Mutating a nanobody against an Ignicoccus protein

The target was the Nitrosopumilus output domain-containing protein from Ignicoccus, possibly a single domain of it.

Target sequence: MPKYPDFLRQVFNVVIAEHQNEIGSRLASDLRRMVWTAESKFKFNSFEVEDPREGLKKYFETEFAEVLKLLKPYKNVVEDLIEKVEEYYGKELAEILREKYKKIVSKEN

Starting nanobody, numbered sequentially along the chain: EVQLVESGGGLVQAGGSLRLSCVASGITVESNALAWYRQPPGNERDWVATIFRENPSYADSVKGRFTVSRDNAKNTLYLQMNSLEPEDTATYYCWDANNDIWGQGTLVTVSS

Folding the sequences together gives this model.
């Protein structure tokens, strides 16, 4: 499990970069900006932990949801993000992200 | 302060090879996700390749021809470009995913 506080932003930004040729540079740039804003509001970067799992649970349920709303039509991008979250942070956190995205797509809040 | 400086661009014949370098400061290339993008003349910036930890990835248009790598001791990211085609002509940029910071770019011109 990565320990440094910026790791999740890098994971997200890599996924967006790998999909930029599909989603376009304007949306990719907007999403990168939104992740910075979401992290700033959540103050994720000031969170020091040996295990960032608790911070990630809260973040996925709160401020990161706004980023997921922009990704509503881009299921393949979110699936890739979920895969990387599972790889780096485990199945529990990946499922939290998956369930949050399902609610957004189904218009449940 | 994060800085990324690309070099190694130039004029090369189709079928040739070129290696680009991106020297980083203010970050470590070992720990950060880094990528190469390119901007063909008159076009948008396109993603080319990413390296994060041990995992490189590539745009379909460059798979098998381009290799991204890094030298942690020199804090440098590389892009090895083989079997170059005129369509690879672009300004190539290094990008730091953590800070969303770009280099100034290095021009690659591939002639037939």
């Amino acid at each position: 499990m990565p320990k440094y506080p910026d790791f999740l932003r890098q994971v997200f930004n890599v996924v967006i970069a790998e999909h930029q040729n599909e989603i376009g540079s304007r949306l990719a740039s907007d999403l990168r900006r939104m992740v910075w804003t979401a992290e700033s509001k959540f103050k994720f970067n000031s969170f020091e932990v040996e295990d960032p799992r608790e911070g990630l649970k809260k973040y996925f349920e709160t401020e990161f949801a706004e980023v997921l709303k922009l990704l509503k039509p881009y299921k393949n991008v979110v699936e890739d993000l979920i895969e990387k979250v599972e790889e780096y942070y485990g199945k529990e956190l990946a499922e939290i992200l998956r369930e949050k995205y399902k609610k957004i797509v189904s218009k449940e809040n | 302060e994060v800085q990324l400086v690309e070099s190694g661009g130039g004029l090369v014949q189709a079928g040739g090879s070129l290696r680009l370098s991106c020297v980083a400061s203010g970050i470590t290339v070992e720990s950060n996700a880094l990528a190469w993008y390119r901007q063909p003349p008159g076009n948008e910036r396109d993603w080319v390749a990413t390296i994060f930890r041990e995992n490189p990835s590539y745009a379909d248009s460059v798979k098998g021809r381009f290799t991204v790598s890094r030298d942690n001791a020199k804090n440098t990211l590389y892009l090895q470009m083989n079997s170059l085609e005129p369509e690879d002509t672009a300004t190539y940029y290094c990008w730091d995913a953590n800070n969303d910071i770009w280099g100034q770019g290095t021009l690659v011109t591939v002639s037939s």

Every structure and outcome here is a model's prediction, and none comes from an experiment.

Round 1 combined the nanobody mutations F52I and S57R in CDR2 with N98H in CDR3. F52 had packed against the target's F7, V11 and V14, S57 had hydrogen-bonded to target E18, and N98 had hydrogen-bonded to target R9 and rested on Q10. The set was predicted to impair binding and was dropped. I52 reached target F7 and Y88 but lost both valines. R57 formed a salt bridge with target E18 but sat near the like-charged K84, while H98 kept the old contacts and added target D6. Poorer hydrophobic packing or charge repulsion could have been responsible.

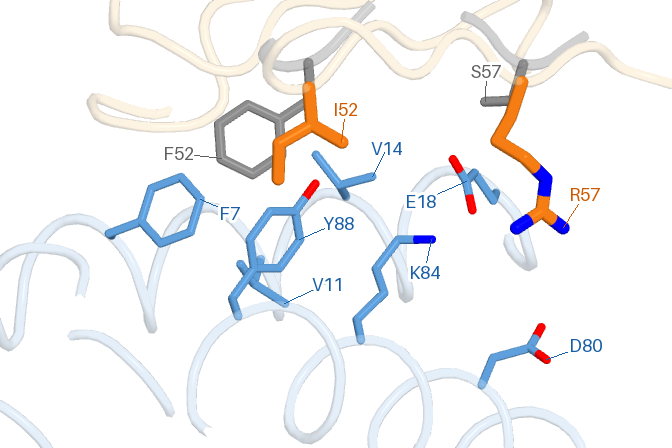
F52I and S57R near target F7, V11, V14, E18, K84 and Y88, with old side chains gray, new ones orange and target residues blue. The close-ups each come from a single predicted structure, whose polar contacts are dashed; the text counts only contacts that most of the models share.

Round 2 tested N32H in CDR1, where the asparagine only grazed target Q10. The mutation was predicted to be neutral and was not kept. Histidine made equally faint contact, suggesting that this position contributed little.

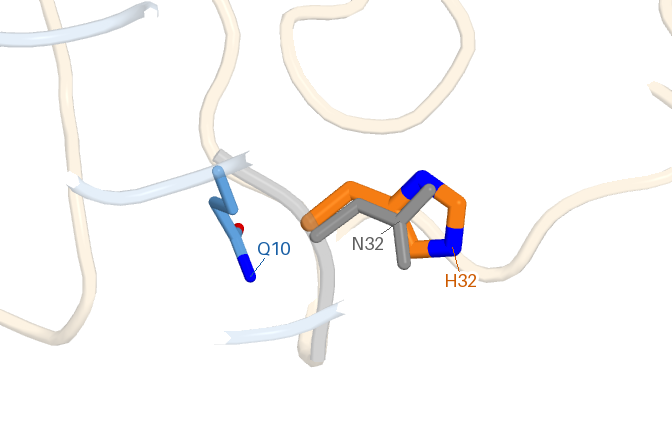
N32H beside target Q10.

Round 3 brought together N32L, F52M and N98E. N32 had brushed target Q10, F52 had covered the hydrophobic patch of F7, V11 and V14, and N98 had engaged target R9 and Q10. The combination was predicted to be strongly deleterious and was discarded. No reliable bound structure emerged, so the damage could not be traced to any one mutation.

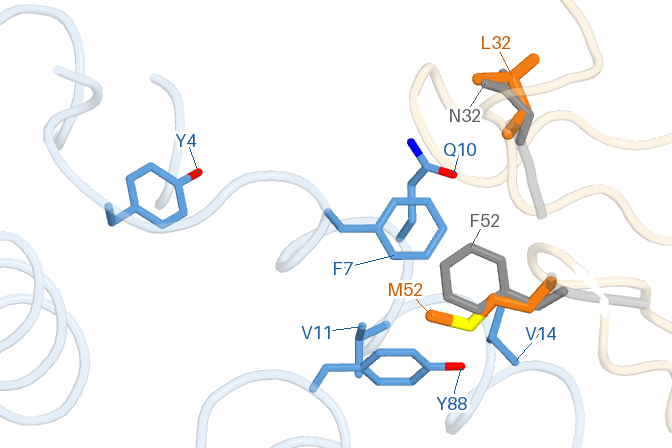
F52M and N32L with target F7, Q10, V11 and V14.

In round 4, N55I replaced a CDR2 asparagine at the fringe of target E87 and Y88. This was predicted to impair binding, and the starting sequence stayed the best design so far. Isoleucine made no lasting contact with the target. So small a loss hardly explained the result, though a hydrophobic side chain may have been ill-suited to an exposed loop position.

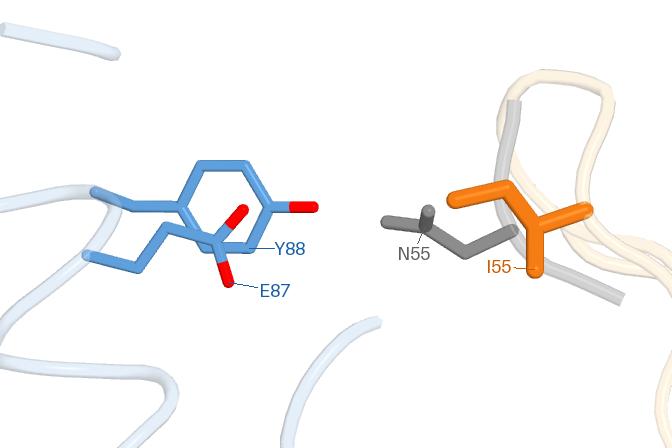
N55I near target E87 and Y88.

Round 5 introduced F52D, A97S and N98D. F52 had lain on the target's hydrophobic patch, while in CDR3 the backbone of A97 had hydrogen-bonded to target N13, and N98 had bonded to target R9. Predicted binding was severely impaired, and the set was rejected. The complex could not be modelled with confidence. Burying a carboxylate against nonpolar residues is usually costly, but F52D was not tested alone.

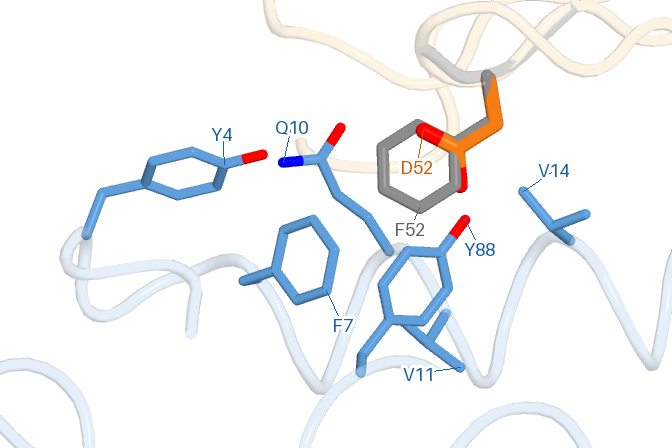
F52D, overlaid on the earlier design's pose, with target F7, V11, V14 and Y88.

Round 6 tried N32S, F52V and N99D. N32 and the CDR3 residue N99 had only skimmed target Q10 and W36, respectively, whereas F52 had packed on target F7, V11 and V14. Together they were predicted to be highly deleterious and were set aside. The nanobody had no dependable placement. Valine may have been too small to replace the aromatic ring, although the other mutations could also have contributed.

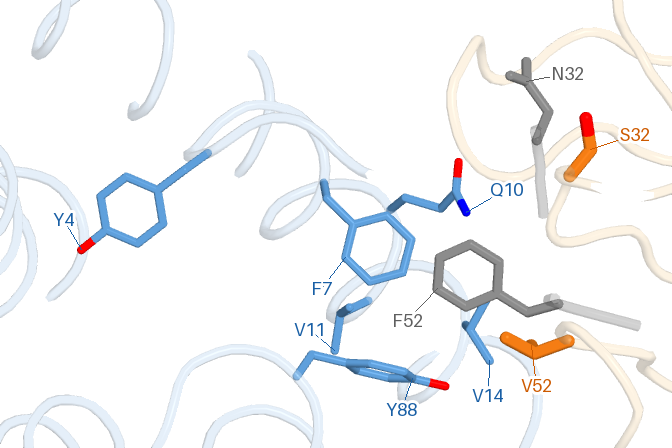
F52V and N32S with target F7, Q10, V11 and V14.

Round 7 made N55D, at the position loosely adjoining target E87 and Y88. The prediction was neutral, so N55 stayed. Aspartate sat near the like-charged target E87 without evident cost. Taken with the isoleucine result, this suggested a solvent-exposed site more comfortable with polar side chains.

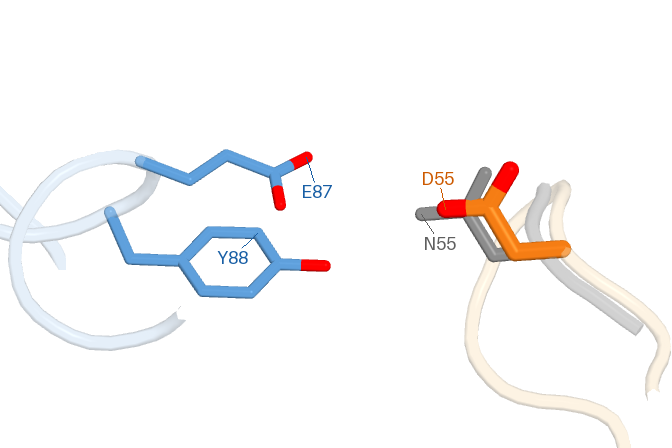
N55D near target E87 and Y88.

Round 8 tested A59R in CDR2, where alanine made marginal contact with target N21. Predicted binding was essentially unchanged, and the mutation was not retained. Arginine engaged target N21 no more closely, and nanobody F52 lost its packing on target V14. Position 59 probably had room to point toward solvent.

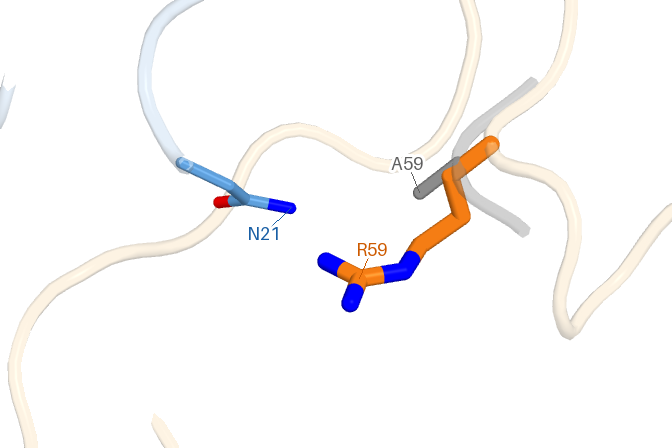
A59R beside target N21.

Round 9 examined N98D alone. The asparagine had packed on target Q10 and bonded to R9 through both backbone and side-chain interactions. The mutation was predicted to impair binding severely and was dropped. Aspartate kept the backbone bond and the packing, and even formed a salt bridge with target R9, so the contacts did not explain the loss. Repulsion from nearby target D6, or the cost of stripping water from a carboxylate, may have outweighed the ion pair.

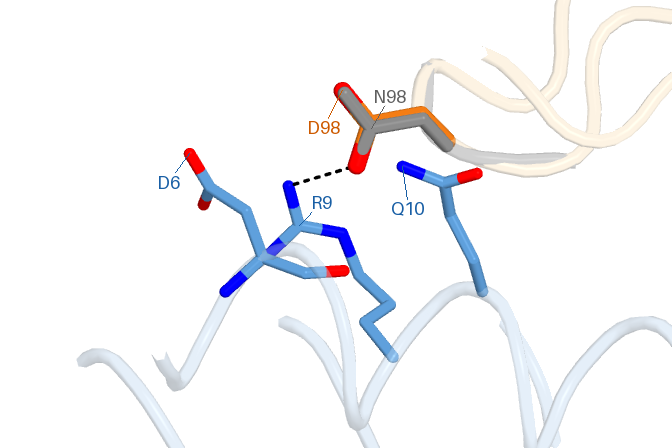
N98D with target D6, R9 and Q10.

Round 10 combined T50W, W95L and A97N. T50 in CDR2 had packed on target V14, W95 in CDR3 had spanned target N13, A17 and R32, and the A97 backbone had bonded to target N13. A strongly deleterious effect was predicted, and the set was discarded. No trustworthy complex was obtained. Crowding at position 50 and the loss of a broad ring at 95 were plausible causes, but neither was isolated.

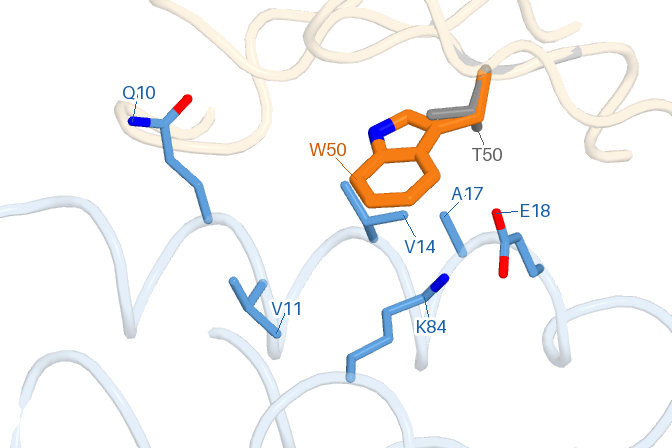
T50W, overlaid on the earlier design's pose, with target V11, V14, A17 and E18.

Round 11 tested N98Q, lengthening the amide that bonded to target R9 and lay on Q10. It was predicted to be beneficial and became the best design so far. Glutamine kept the backbone bond to target R9 and the packing on Q10, gave up the side-chain bond, and reached target D6. The side-chain bond was apparently dispensable, and an uncharged residue seemed to suit the site better than aspartate had.

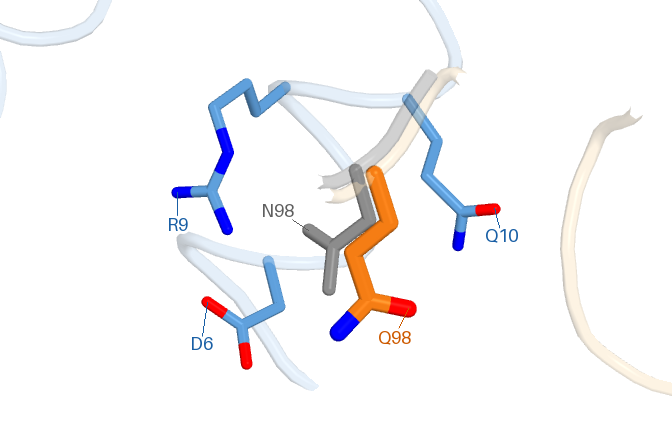
N98Q with target D6, R9 and Q10.

In round 12, T50K replaced the threonine resting on target V14. This was predicted to impair binding sharply, so T50 was retained. The model found no convincing bound arrangement. A long, charged side chain probably could not fit where a compact one had met a nonpolar surface.

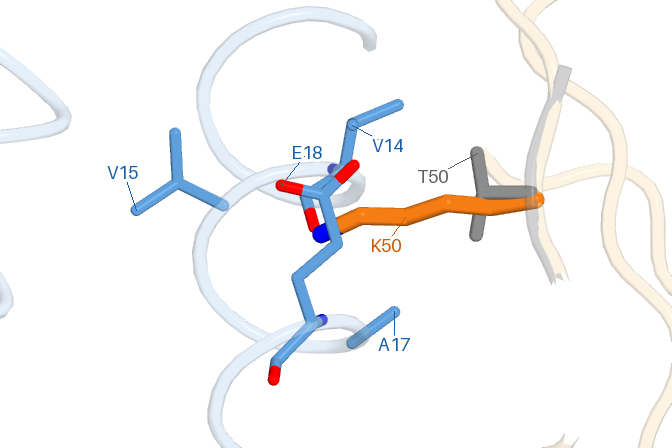
T50K, overlaid on the earlier design's pose, with target V14, V15, A17 and E18.

Round 13 made A59V, at the alanine on the edge of target N21. It was predicted to be neutral and was not carried forward. Valine's contact was just as slight, and nanobody framework residue Y37 lost its packing on target Q20. As with arginine, the position appeared tolerant but unproductive.

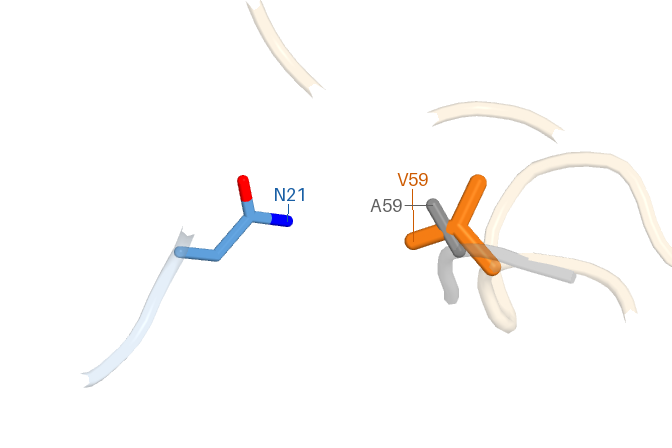
A59V beside target N21.

Round 14 tested Q98A, trimming the glutamine that packed on target D6 and Q10 and made a backbone bond to R9. No real change in binding was predicted, and Q98 stayed. Alanine lost target D6 but preserved the other contacts. The earlier gain therefore probably owed less to touching D6 than to replacing asparagine with a residue that better suited the loop.

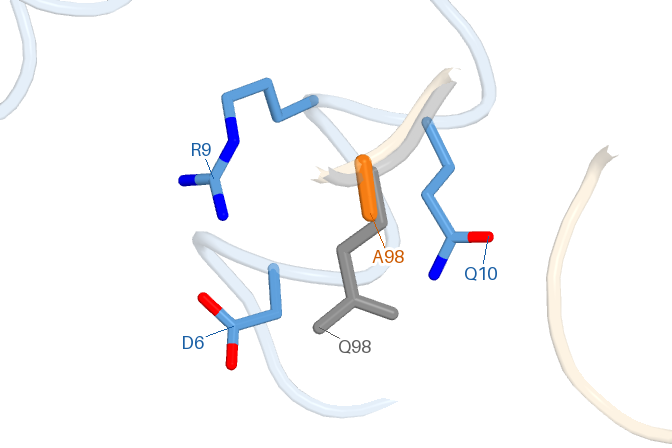
Q98A with target D6, R9 and Q10.

Round 15 combined A33G, N55R and N99Y. A33 in CDR1 had packed on target Q10 and bonded to it through the backbone, N55 had no stable contact in this design, and N99 had grazed target W36. The set was predicted to improve binding and became the best design so far. G33 kept the backbone bond, and nanobody A97 now packed on target Q10. R55 formed a salt bridge with target E87 despite lying near K84, and Y99 packed on target W36. The ion pair and the aromatic contact were both plausible sources of the gain, but no mutation could be credited individually.

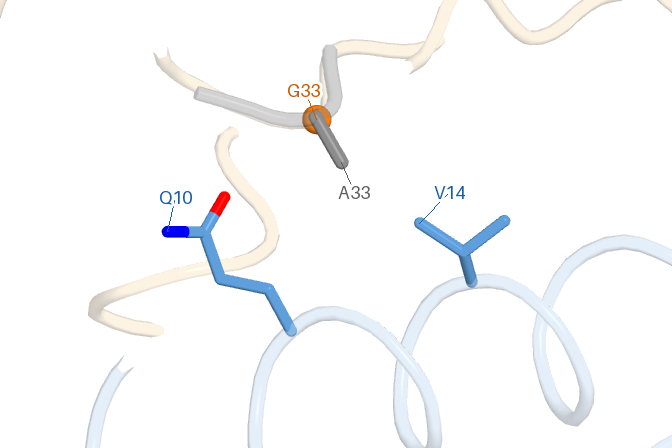
A33G with target Q10 and V14.

Round 16 tested R53T in CDR2, where arginine packed on target F7 and Y88. The effect was predicted to be neutral, and R53 was kept. Threonine touched both rings and added a hydrogen bond to target Y88, suggesting that neither length nor positive charge was essential here.

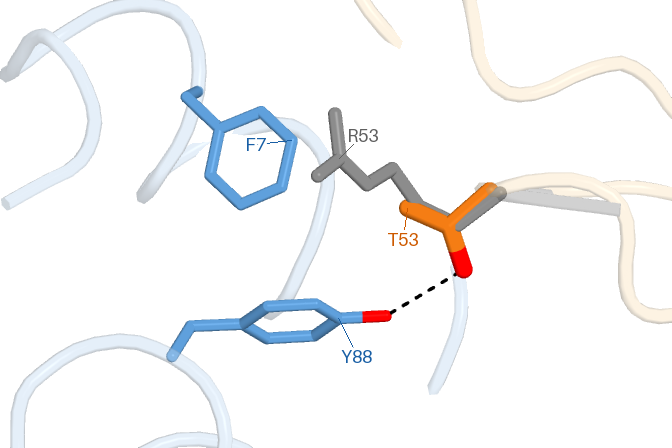
R53T with target F7 and Y88.

The best design overall came from round 15 and carried A33G, N55R, N98Q and N99Y. It was predicted to bind far better than the starting nanobody, with a confidently modelled interface.

Final sequence: EVQLVESGGGLVQAGGSLRLSCVASGITVESNGLAWYRQPPGNERDWVATIFRERPSYADSVKGRFTVSRDNAKNTLYLQMNSLEPEDTATYYCWDAQYDIWGQGTLVTVSS

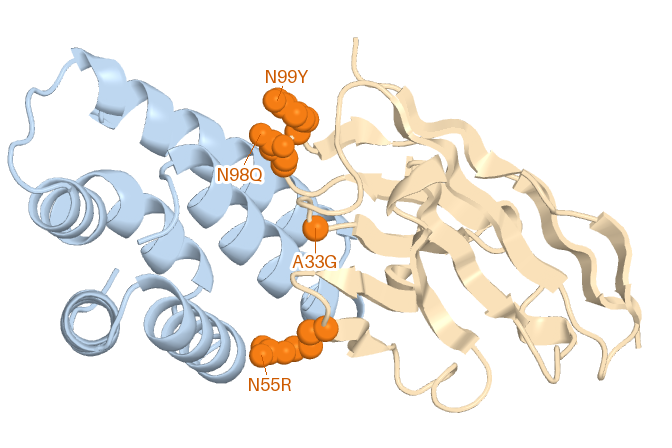
The final complex, with the target pale blue, the nanobody pale orange and side chains that differ from the start shown as orange spheres.

Against this helical surface, the predictions favored a compact, uncharged residue at nanobody position 50, on target V14, and phenylalanine at 52, over target F7, V11 and V14. Every variant replacing F52 fared worse, though each carried other mutations. Position 98 suited glutamine or alanine, with a backbone bond to target R9. The best design also placed arginine at 55 beside target E87 and tyrosine at 99 on target W36, a pairing supported only together with G33.

It retained backbone bonds from nanobody positions 33 and 97 to target Q10 and N13, along with W95 across target N13, A17 and R32, and D100 paired with R32. Framework residues Y37, E44, R45 and W47, with S57 in CDR2, covered target A17, E18, Q20 and S25. None of these contacts was tested by removing it alone. Nanobody positions 32, 53 and 59 tolerated the single mutations tried without gain. The predictions argued against lysine at 50, isoleucine at 55 and aspartate at 98, even though that aspartate formed a salt bridge.